# Fitting an antibody to a VRR-NUC domain

A surface crowded with charged side chains poses a chemical problem: a binder must displace water from it, repay the lost hydrogen bonds and still fit the nonpolar patches in between. Here that surface belongs to a VRR-NUC domain-containing protein from an uncultured Megasphaera species, and the binder is an antibody Fv. All structures and binding effects below are computed predictions, not measurements.

Target sequence: MESSIEKYFKAQCEKRGWLCLKIVSPSRRGVPDRLVIRSSARMAFVELKRPSGRLSGPQKAMIKRFKEFKVEVYVIWSKEEAHALIRRWEEEG

Starting Fv: VH: EVQLQQSGPGLVKPSQTLSLTCAISGDSISKGDSYWNWIRQSPSRGLEWLGRTLNIYPPANDYAVSVKSRITINPDTSKNQFSLQLNSVTPEDTAVYYCARQRLGFANSDLYRALDVWGQGTMVTVSS VL: QAVVTQPASVSGSPGQSITISCTGTSSDVEDDFSVSWYQQHPGKAPKLIIYEDDDRPSGISYRFSGSKSGNTASLTISGLQAEDEANYYCSSAGYGFSFGGGTKVTVL

Predicted structure:
Amino acid sequence: MESSIEKYFKAQCEKRGWLCLKIVSPSRRGVPDRLVIRSSARMAFVELKRPSGRLSGPQKAMIKRFKEFKVEVYVIWSKEEAHALIRRWEEEG
Amino acid sequence: EVQLQQSGPGLVKPSQTLSLTCAISGDSISKGDSYWNWIRQSPSRGLEWLGRTLNIYPPANDYAVSVKSRITINPDTSKNQFSLQLNSVTPEDTAVYYCARQRLGFANSDLYRALDVWGQGTMVTVSS
Amino acid sequence: QAVVTQPASVSGSPGQSITISCTGTSSDVEDDFSVSWYQQHPGKAPKLIIYEDDDRPSGISYRFSGSKSGNTASLTISGLQAEDEANYYCSSAGYGFSFGGGTKVTVL
């Protein structure tokens, strides 16, 4: 079930011509919900949570693993936080 | 090293406006990657979150229900600071007031969600 | 965000381990909150020691550990030392923060 925050984030990405791909990984737990591609050198994984939501143990482990590989991974807990990330990406061009 | 330095008067008369400022060094409010919070502490109520601002367009402000009708928090990007205004104060607003940073989950930091840097505190007494 | 409660005080002898509980209000939401822990010495601002239930900021001793099971989070201080004598607050996050009433830790 896609949350209203995830629907908002997807729509805002698509409005800007960015790919916002749903990630399903049956063999690995904790993989972030979305991969956003803005260009070949600008890709990031994004985990979307409700405002009171928490990261699970597998999610925390995967995020740390991605950071070890220097893969961009972000966590968003509201539409306002999603909006802030999108604005930052727009400023990057 | 990020530091928060508070300023403002320590004595305010009832019915007046409490006004405090928190200056930021070692970080930038204009980045829009942190919430900037106000918290107060009194013996009778303990720690109490008052509100926060996120400097984006349009600004995202959240206020505690208990003070929502009287509170304003404003960023000032030119001075790299943010303010608290609490209107119509009573002696029950007497407390130590703190500002604090809350990193967002994309601020290129391992730490997020929590209040990771606090100002030194400002004792505000509301009395005639 | 969830309202949280803490015991008023906990005590222990130097070298022992102590645990402080932080219990949230039940809700219809199965995944209802994350917890942070703050240490406050008299006259000082609170200091973050645990975030997201069990993560430690850089510079925080490994003697401090956090856990959460159901509606109850715990802060454990192992190898209790005199400087650990302080007030400890848990908080829950959401559209803002809710703080527990605080726990005074006494080192005997």

Numbering is sequential along each chain. Antibody residues are marked VH or VL, and unmarked residues are the target's. Each mutant is built on and compared with the incumbent, the best design so far.

## Aspartate in place of VH Ala107, histidine in place of VH Tyr112

In CDR-H3, VH Ala107 grazes Arg88, while VH Tyr112 rests on Leu55 and Trp77. Would this mutant bind less well than the starting design?

Yes, it is predicted to bind far less well. The histidine keeps Trp77 and hydrogen-bonds to Glu81 but loses Leu55, and the aspartate only brushes Lys67. VH Phe106 also loses its backbone hydrogen bond to Arg88. Reduced nonpolar cover may contribute, though either replacement could be responsible.

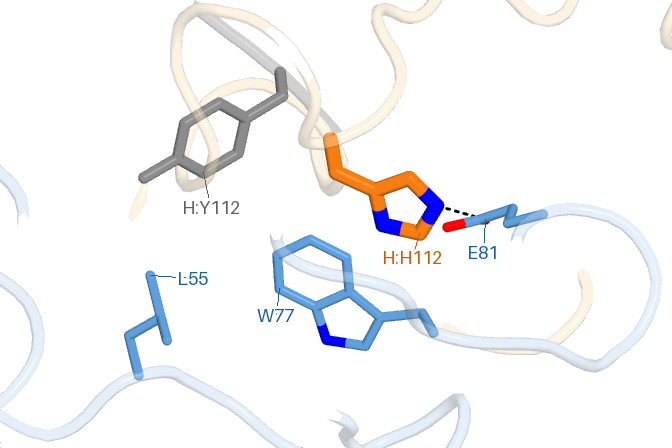
Histidine in place of VH Tyr112 with Leu55, Trp77 and Glu81; close-ups show the old side chain in gray, the new in orange and the target in blue. Only one of the repeated predictions is pictured each time, with dashes for its possible hydrogen bonds; a bond that most other predictions lack is treated as absent in the text.

## Aspartate in place of VH Ala60, proline in place of VL Ala93

VH Ala60 in CDR-H2 packs against Glu80, and VL Ala93 in CDR-L3 skims Pro51 and Ser52. What would you expect these replacements to do to binding, if anything?

The prediction is that they weaken it. The proline makes only faint contact with Pro51, while the aspartate puts a negative charge beside Glu80. Repulsion is a plausible cause, although neither replacement is tested alone.

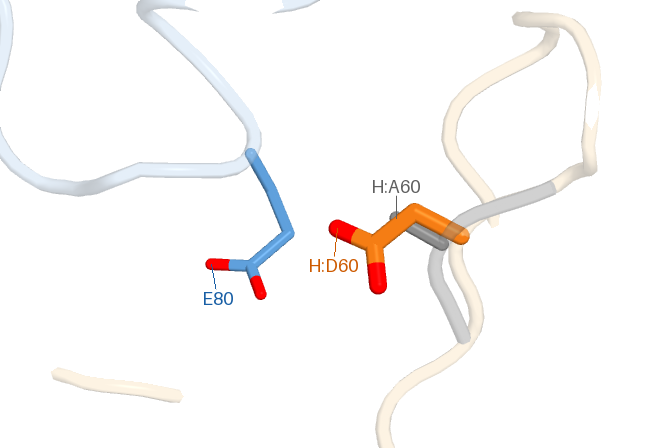
Aspartate in place of VH Ala60, with Glu80.

## Methionine in place of VH Arg113, phenylalanine in place of VL Asp32

VH Arg113 in CDR-H3 lies against Trp77 and hydrogen-bonds to the backbone of Pro51 and Gly53. VL Asp32 in CDR-L1 just reaches Ser52. Is binding better afterward, or not?

It is not; predicted binding is much worse. Methionine keeps the Trp77 packing but cannot donate the hydrogen bonds, and phenylalanine finds no lasting partner. VL Asp54 and VL Asp55 also lose their salt bridges to Lys60. The missing polar anchors probably matter.

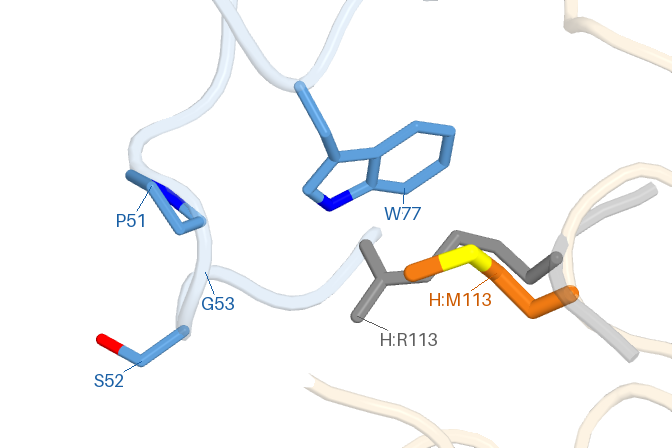
Methionine in place of VH Arg113, with Pro51, Ser52, Gly53 and Trp77.

## Tyrosine in place of VH Leu54, leucine in place of VH Tyr57

In CDR-H2, VH Leu54 lightly touches Glu80 and Ala84, and VH Tyr57 has a hydrogen bond with His83 involving backbone. Do these replacements help, hurt or make no difference?

They hurt predicted binding badly. The new tyrosine packs on Ala84, but the leucine only grazes His83 and Arg87, and VH Ile56 loses its packing on His83. Extra bulk at VH position 54 may shift the loop along this helix.

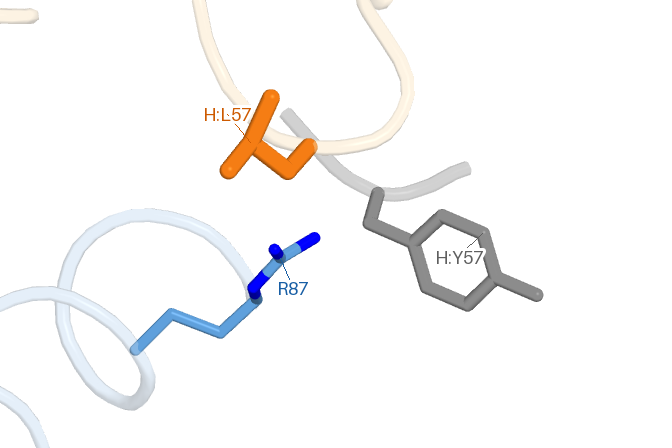
Leucine in place of VH Tyr57, with Arg87.

## Proline in place of VL Tyr95

VL Tyr95 in CDR-L3 sits against Pro51, in a target loop. Would the proline mutant bind less well than the incumbent?

No, it is predicted to bind better, and it becomes the incumbent. Proline still packs on Pro51. Elsewhere, VH Tyr35 gains a hydrogen bond to Glu81 and VH Tyr112 one to Lys67, while VH Arg113 loses its bond to Gly53. A stiffer CDR-L3 may help the Fv seat itself.

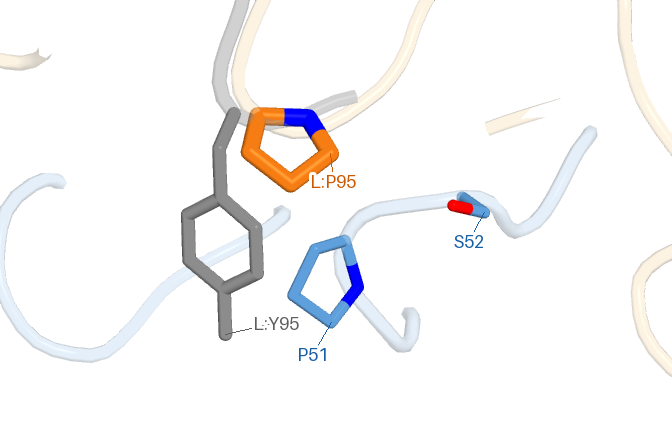
Proline in place of VL Tyr95, with Pro51 and Ser52.

## Asparagine in place of VH Tyr57

In the new incumbent, VH Tyr57 leans on Arg87. What would you expect asparagine to do to binding?

Probably nothing: the prediction is about the same, and tyrosine stays. Asparagine makes only glancing contact with His83 and Arg87, so the ring's packing appears to be worth little.

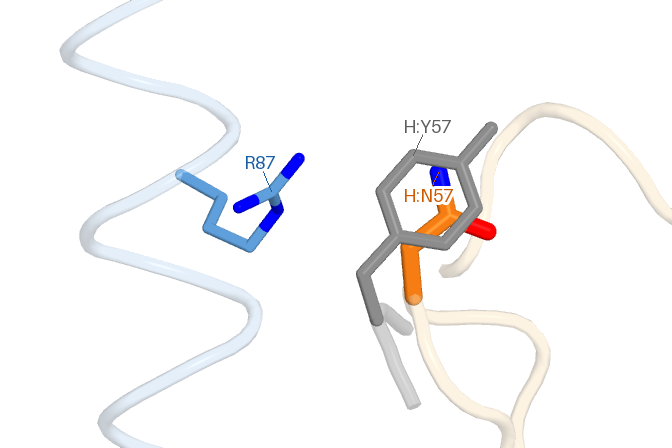
Asparagine in place of VH Tyr57, with Arg87.

## Serine in place of VH Tyr35, lysine in place of VH Tyr112

VH Tyr35 in CDR-H1 packs on Glu81 and hydrogen-bonds to it. VH Tyr112 covers Leu55, Val75 and Trp77 and hydrogen-bonds to Lys67. Does this pair improve binding, or not?

No, computed binding is far worse. Serine has no steady contact, and lysine keeps only the Trp77 packing while bringing positive charge near Lys67. Lost aromatic packing and repulsion could both contribute.

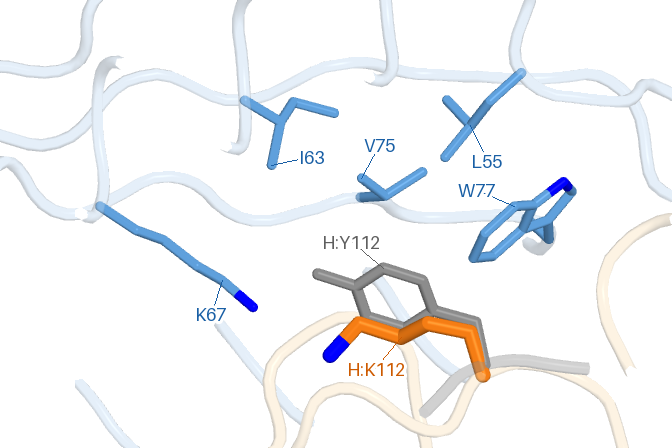
Lysine in place of VH Tyr112, with Leu55, Ile63, Lys67, Val75 and Trp77.

## Glutamine in place of VH Gly105, tyrosine in place of VH Ala107

In CDR-H3, VH Gly105 pairs backbone to backbone with Val75 in a target strand, and VH Ala107 grazes Arg88. How would you rate this mutant: helpful, harmful or neutral?

Very harmful, by the prediction. Glutamine keeps the backbone bond, packs on Val75 and hydrogen-bonds to Trp77, while tyrosine packs on Glu72 and Tyr74. However, the hydrogen bonds from VH Phe106 to Arg88 and VH Tyr112 to Lys67 disappear. The contacts do not readily explain so large a drop; a side chain replacing glycine may strain the loop.

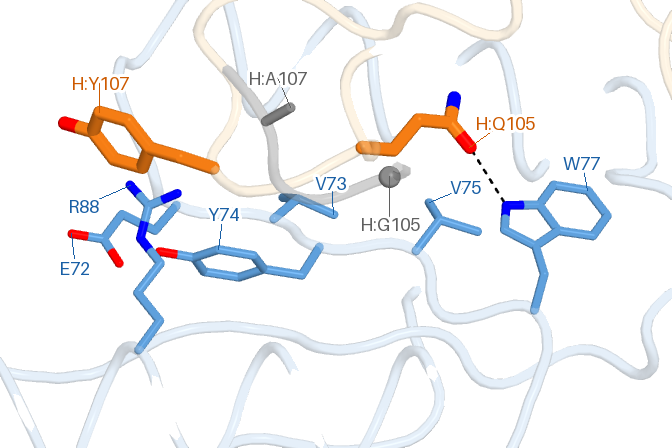
Glutamine in place of VH Gly105 and tyrosine in place of VH Ala107, with Glu72 to Val75, Trp77 and Arg88.

## Proline in place of VH Tyr57, glutamate in place of VH Asn108

VH Tyr57 rests on Arg87, and VH Asn108 in CDR-H3 has no steady partner. Would this mutant bind more weakly than the incumbent?

No, it is predicted to bind more strongly, and both replacements carry forward. Proline still packs on Arg87, and glutamate makes no persistent contact, so the contacts leave the gain unexplained. Loop stiffening or longer-range attraction to basic target residues is possible.

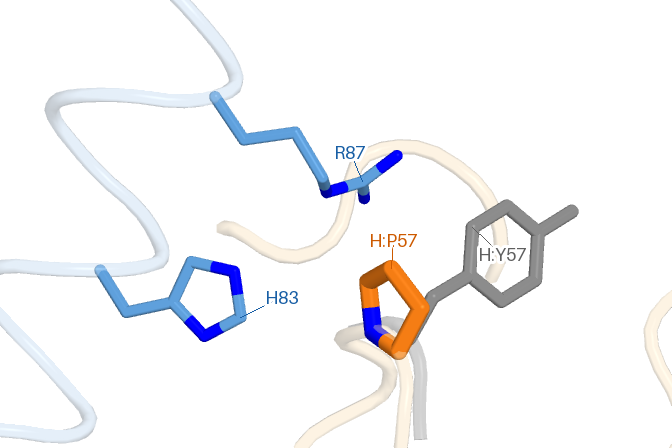
Proline in place of VH Tyr57, with His83 and Arg87.

## Asparagine in place of VH Pro57, isoleucine in place of VH Ala107

VH Pro57 packs on Arg87, and VH Ala107 still skims Arg88. What effect on binding would you expect?

Probably a weakening, according to the prediction. Asparagine only brushes His83 and Arg87, isoleucine finds no stable contact, and VH Phe106 comes off Ile76. Since asparagine was tolerated earlier, the branched isoleucine is the likelier cause.

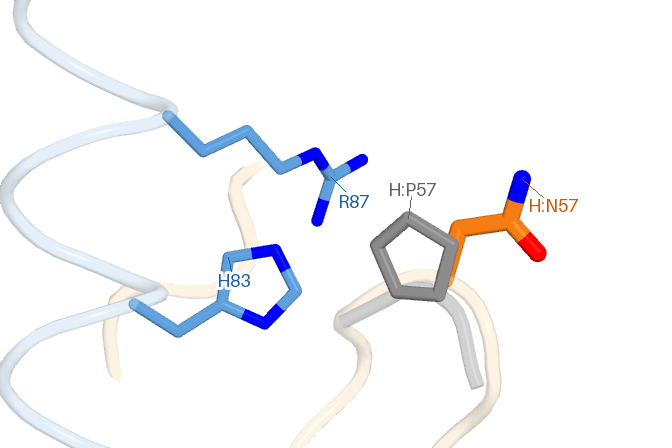
Asparagine in place of VH Pro57, with His83 and Arg87.

## Tyrosine in place of VH Ala107, isoleucine in place of VH Leu111

In CDR-H3, VH Ala107 lightly touches Arg88, and VH Leu111 has no steady target contact. Is binding better with these replacements, or not?

Better, the prediction says, and this mutant becomes the incumbent. Tyrosine packs on Glu72 and Tyr74 and forms a backbone-to-backbone hydrogen bond with Val73; isoleucine stays out of steady contact. VH Glu108 gains a salt bridge to Arg88, and VH Ser109 a backbone hydrogen bond to Lys67, although VH Phe106 loses its Ile76 packing and Arg88 bond.

Longer pairing along the strand may explain the gain, but isoleucine could contribute by shaping the loop. Tyrosine's earlier poor showing came in a different background, with glutamine in place of VH Gly105.

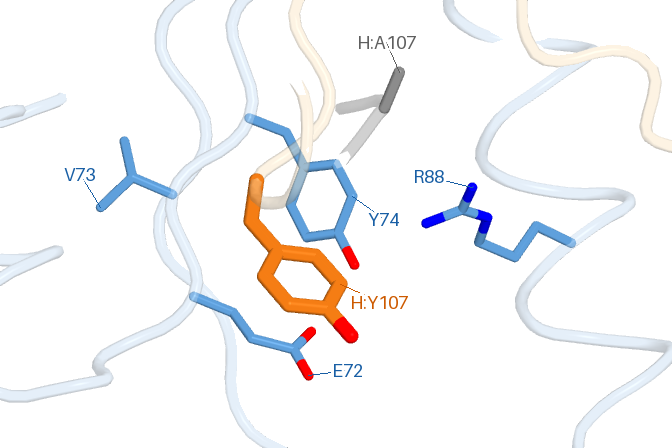
Tyrosine in place of VH Ala107, the old binder overlaid on the new pose, with Glu72, Val73, Tyr74 and Arg88.

## Asparagine in place of VH Gly105, serine in place of VH Tyr107

VH Gly105 pairs with the Val75 backbone, and VH Tyr107 pairs with that of Val73 while covering Glu72 and Tyr74. Does this mutant help, hurt or leave binding alone?

It hurts predicted binding. Asparagine packs on Val75 without the backbone bond, and serine merely grazes Arg88. Both links to the strand are gone, which probably accounts for the decline.

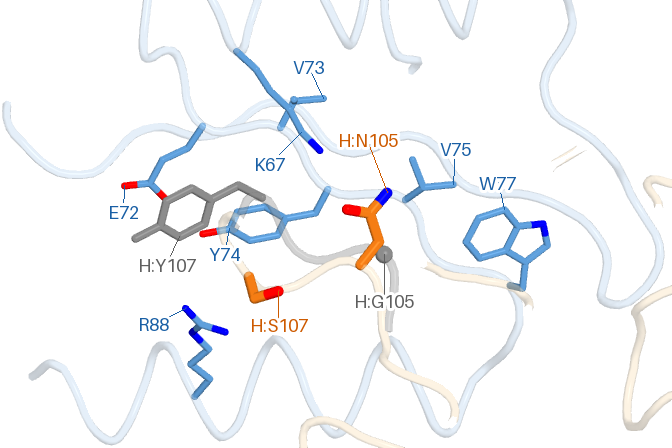
Asparagine in place of VH Gly105 and serine in place of VH Tyr107, with Lys67, Glu72 to Val75, Trp77 and Arg88.

## Tyrosine in place of VH Pro57

VH Pro57 lies against Arg87. Would restoring tyrosine make binding weaker than the incumbent's?

No, predicted binding is about equal, and proline stays. Tyrosine packs on Arg87 too. This suggests that the earlier paired gain owed more to VH Glu108, though the background has since changed.

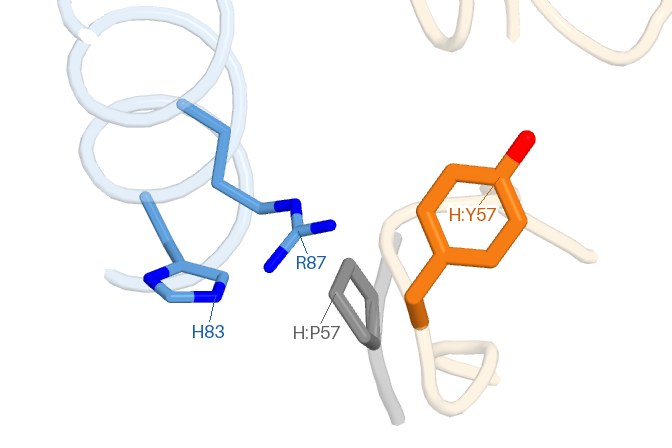
Tyrosine in place of VH Pro57, with His83 and Arg87.

## Tryptophan in place of VL Phe33

VL Phe33 in CDR-L1 skims Ser52 and Arg54. What would you expect a larger ring to do?

Probably nothing; computed binding holds level, and the incumbent stands. Tryptophan touches the same residues just as faintly, so its added surface seems to go unused.

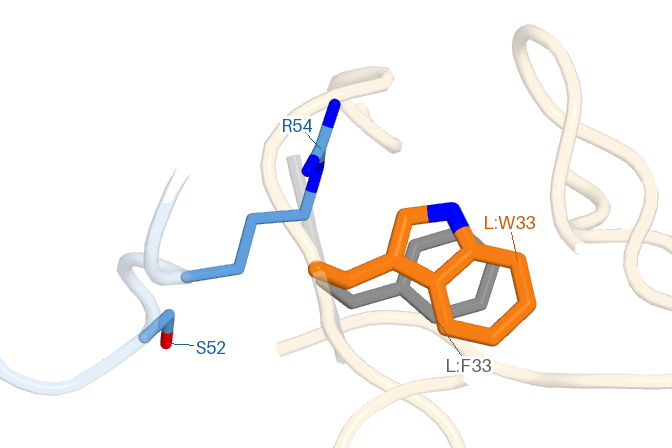
Tryptophan in place of VL Phe33, with Ser52 and Arg54.

## Tyrosine in place of VL Phe33

The incumbent's phenylalanine makes only light contact with Ser52 and Arg54. Is binding better with tyrosine, or not?

Not better: the prediction is essentially unchanged, and phenylalanine stays. The contacts remain faint, and the hydroxyl apparently finds no target partner.

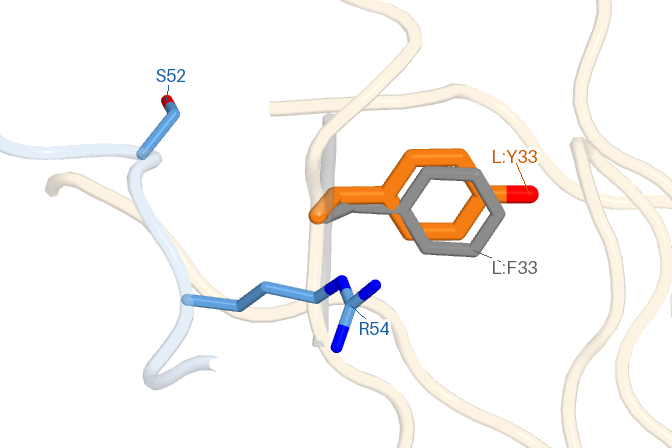
Tyrosine in place of VL Phe33, with Ser52 and Arg54.

## What the target wants

The best design carries VL Pro95 and VH Pro57, Tyr107, Glu108 and Ile111. It is predicted to bind far better than the start, with a confidently modelled interface.

Final Fv: VH: EVQLQQSGPGLVKPSQTLSLTCAISGDSISKGDSYWNWIRQSPSRGLEWLGRTLNIPPPANDYAVSVKSRITINPDTSKNQFSLQLNSVTPEDTAVYYCARQRLGFYESDIYRALDVWGQGTMVTVSS VL: QAVVTQPASVSGSPGQSITISCTGTSSDVEDDFSVSWYQQHPGKAPKLIIYEDDDRPSGISYRFSGSKSGNTASLTISGLQAEDEANYYCSSAGPGFSFGGGTKVTVL

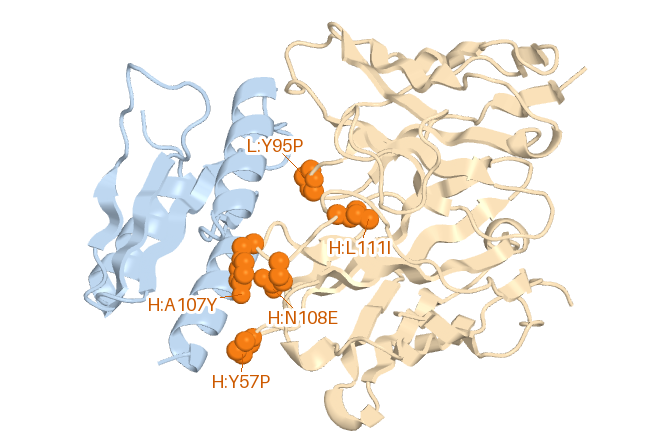
The whole final complex, target pale blue and binder pale orange, with side chains that differ from the start as orange spheres.

The predictions favor a CDR-H3 that pairs with the target strand from Val73 to Val75, using glycine at VH 105 and aromatic rings at VH 106 and 107. They favor tyrosine at VH 112 over Leu55 and Trp77, tyrosine at VH 35 against Glu81, and arginine at VH 113 to hydrogen-bond to the Pro51 and Gly53 backbone. Compact proline suits VL 95 beside Pro51. Acidic side chains meet the basic patches: VH Asp33 and VH Glu108 at Arg88, and VL Asp54 and VL Asp55 around Lys60 and Lys64.

VH 57 tolerates tyrosine, proline or asparagine, and VL 33 accepts phenylalanine, tyrosine or tryptophan. Although the evidence comes from paired replacements, the predictions argue against negative charge beside Glu80, positive charge beside Lys67, larger residues at VH 105, and giving up the central tyrosines or VH Arg113.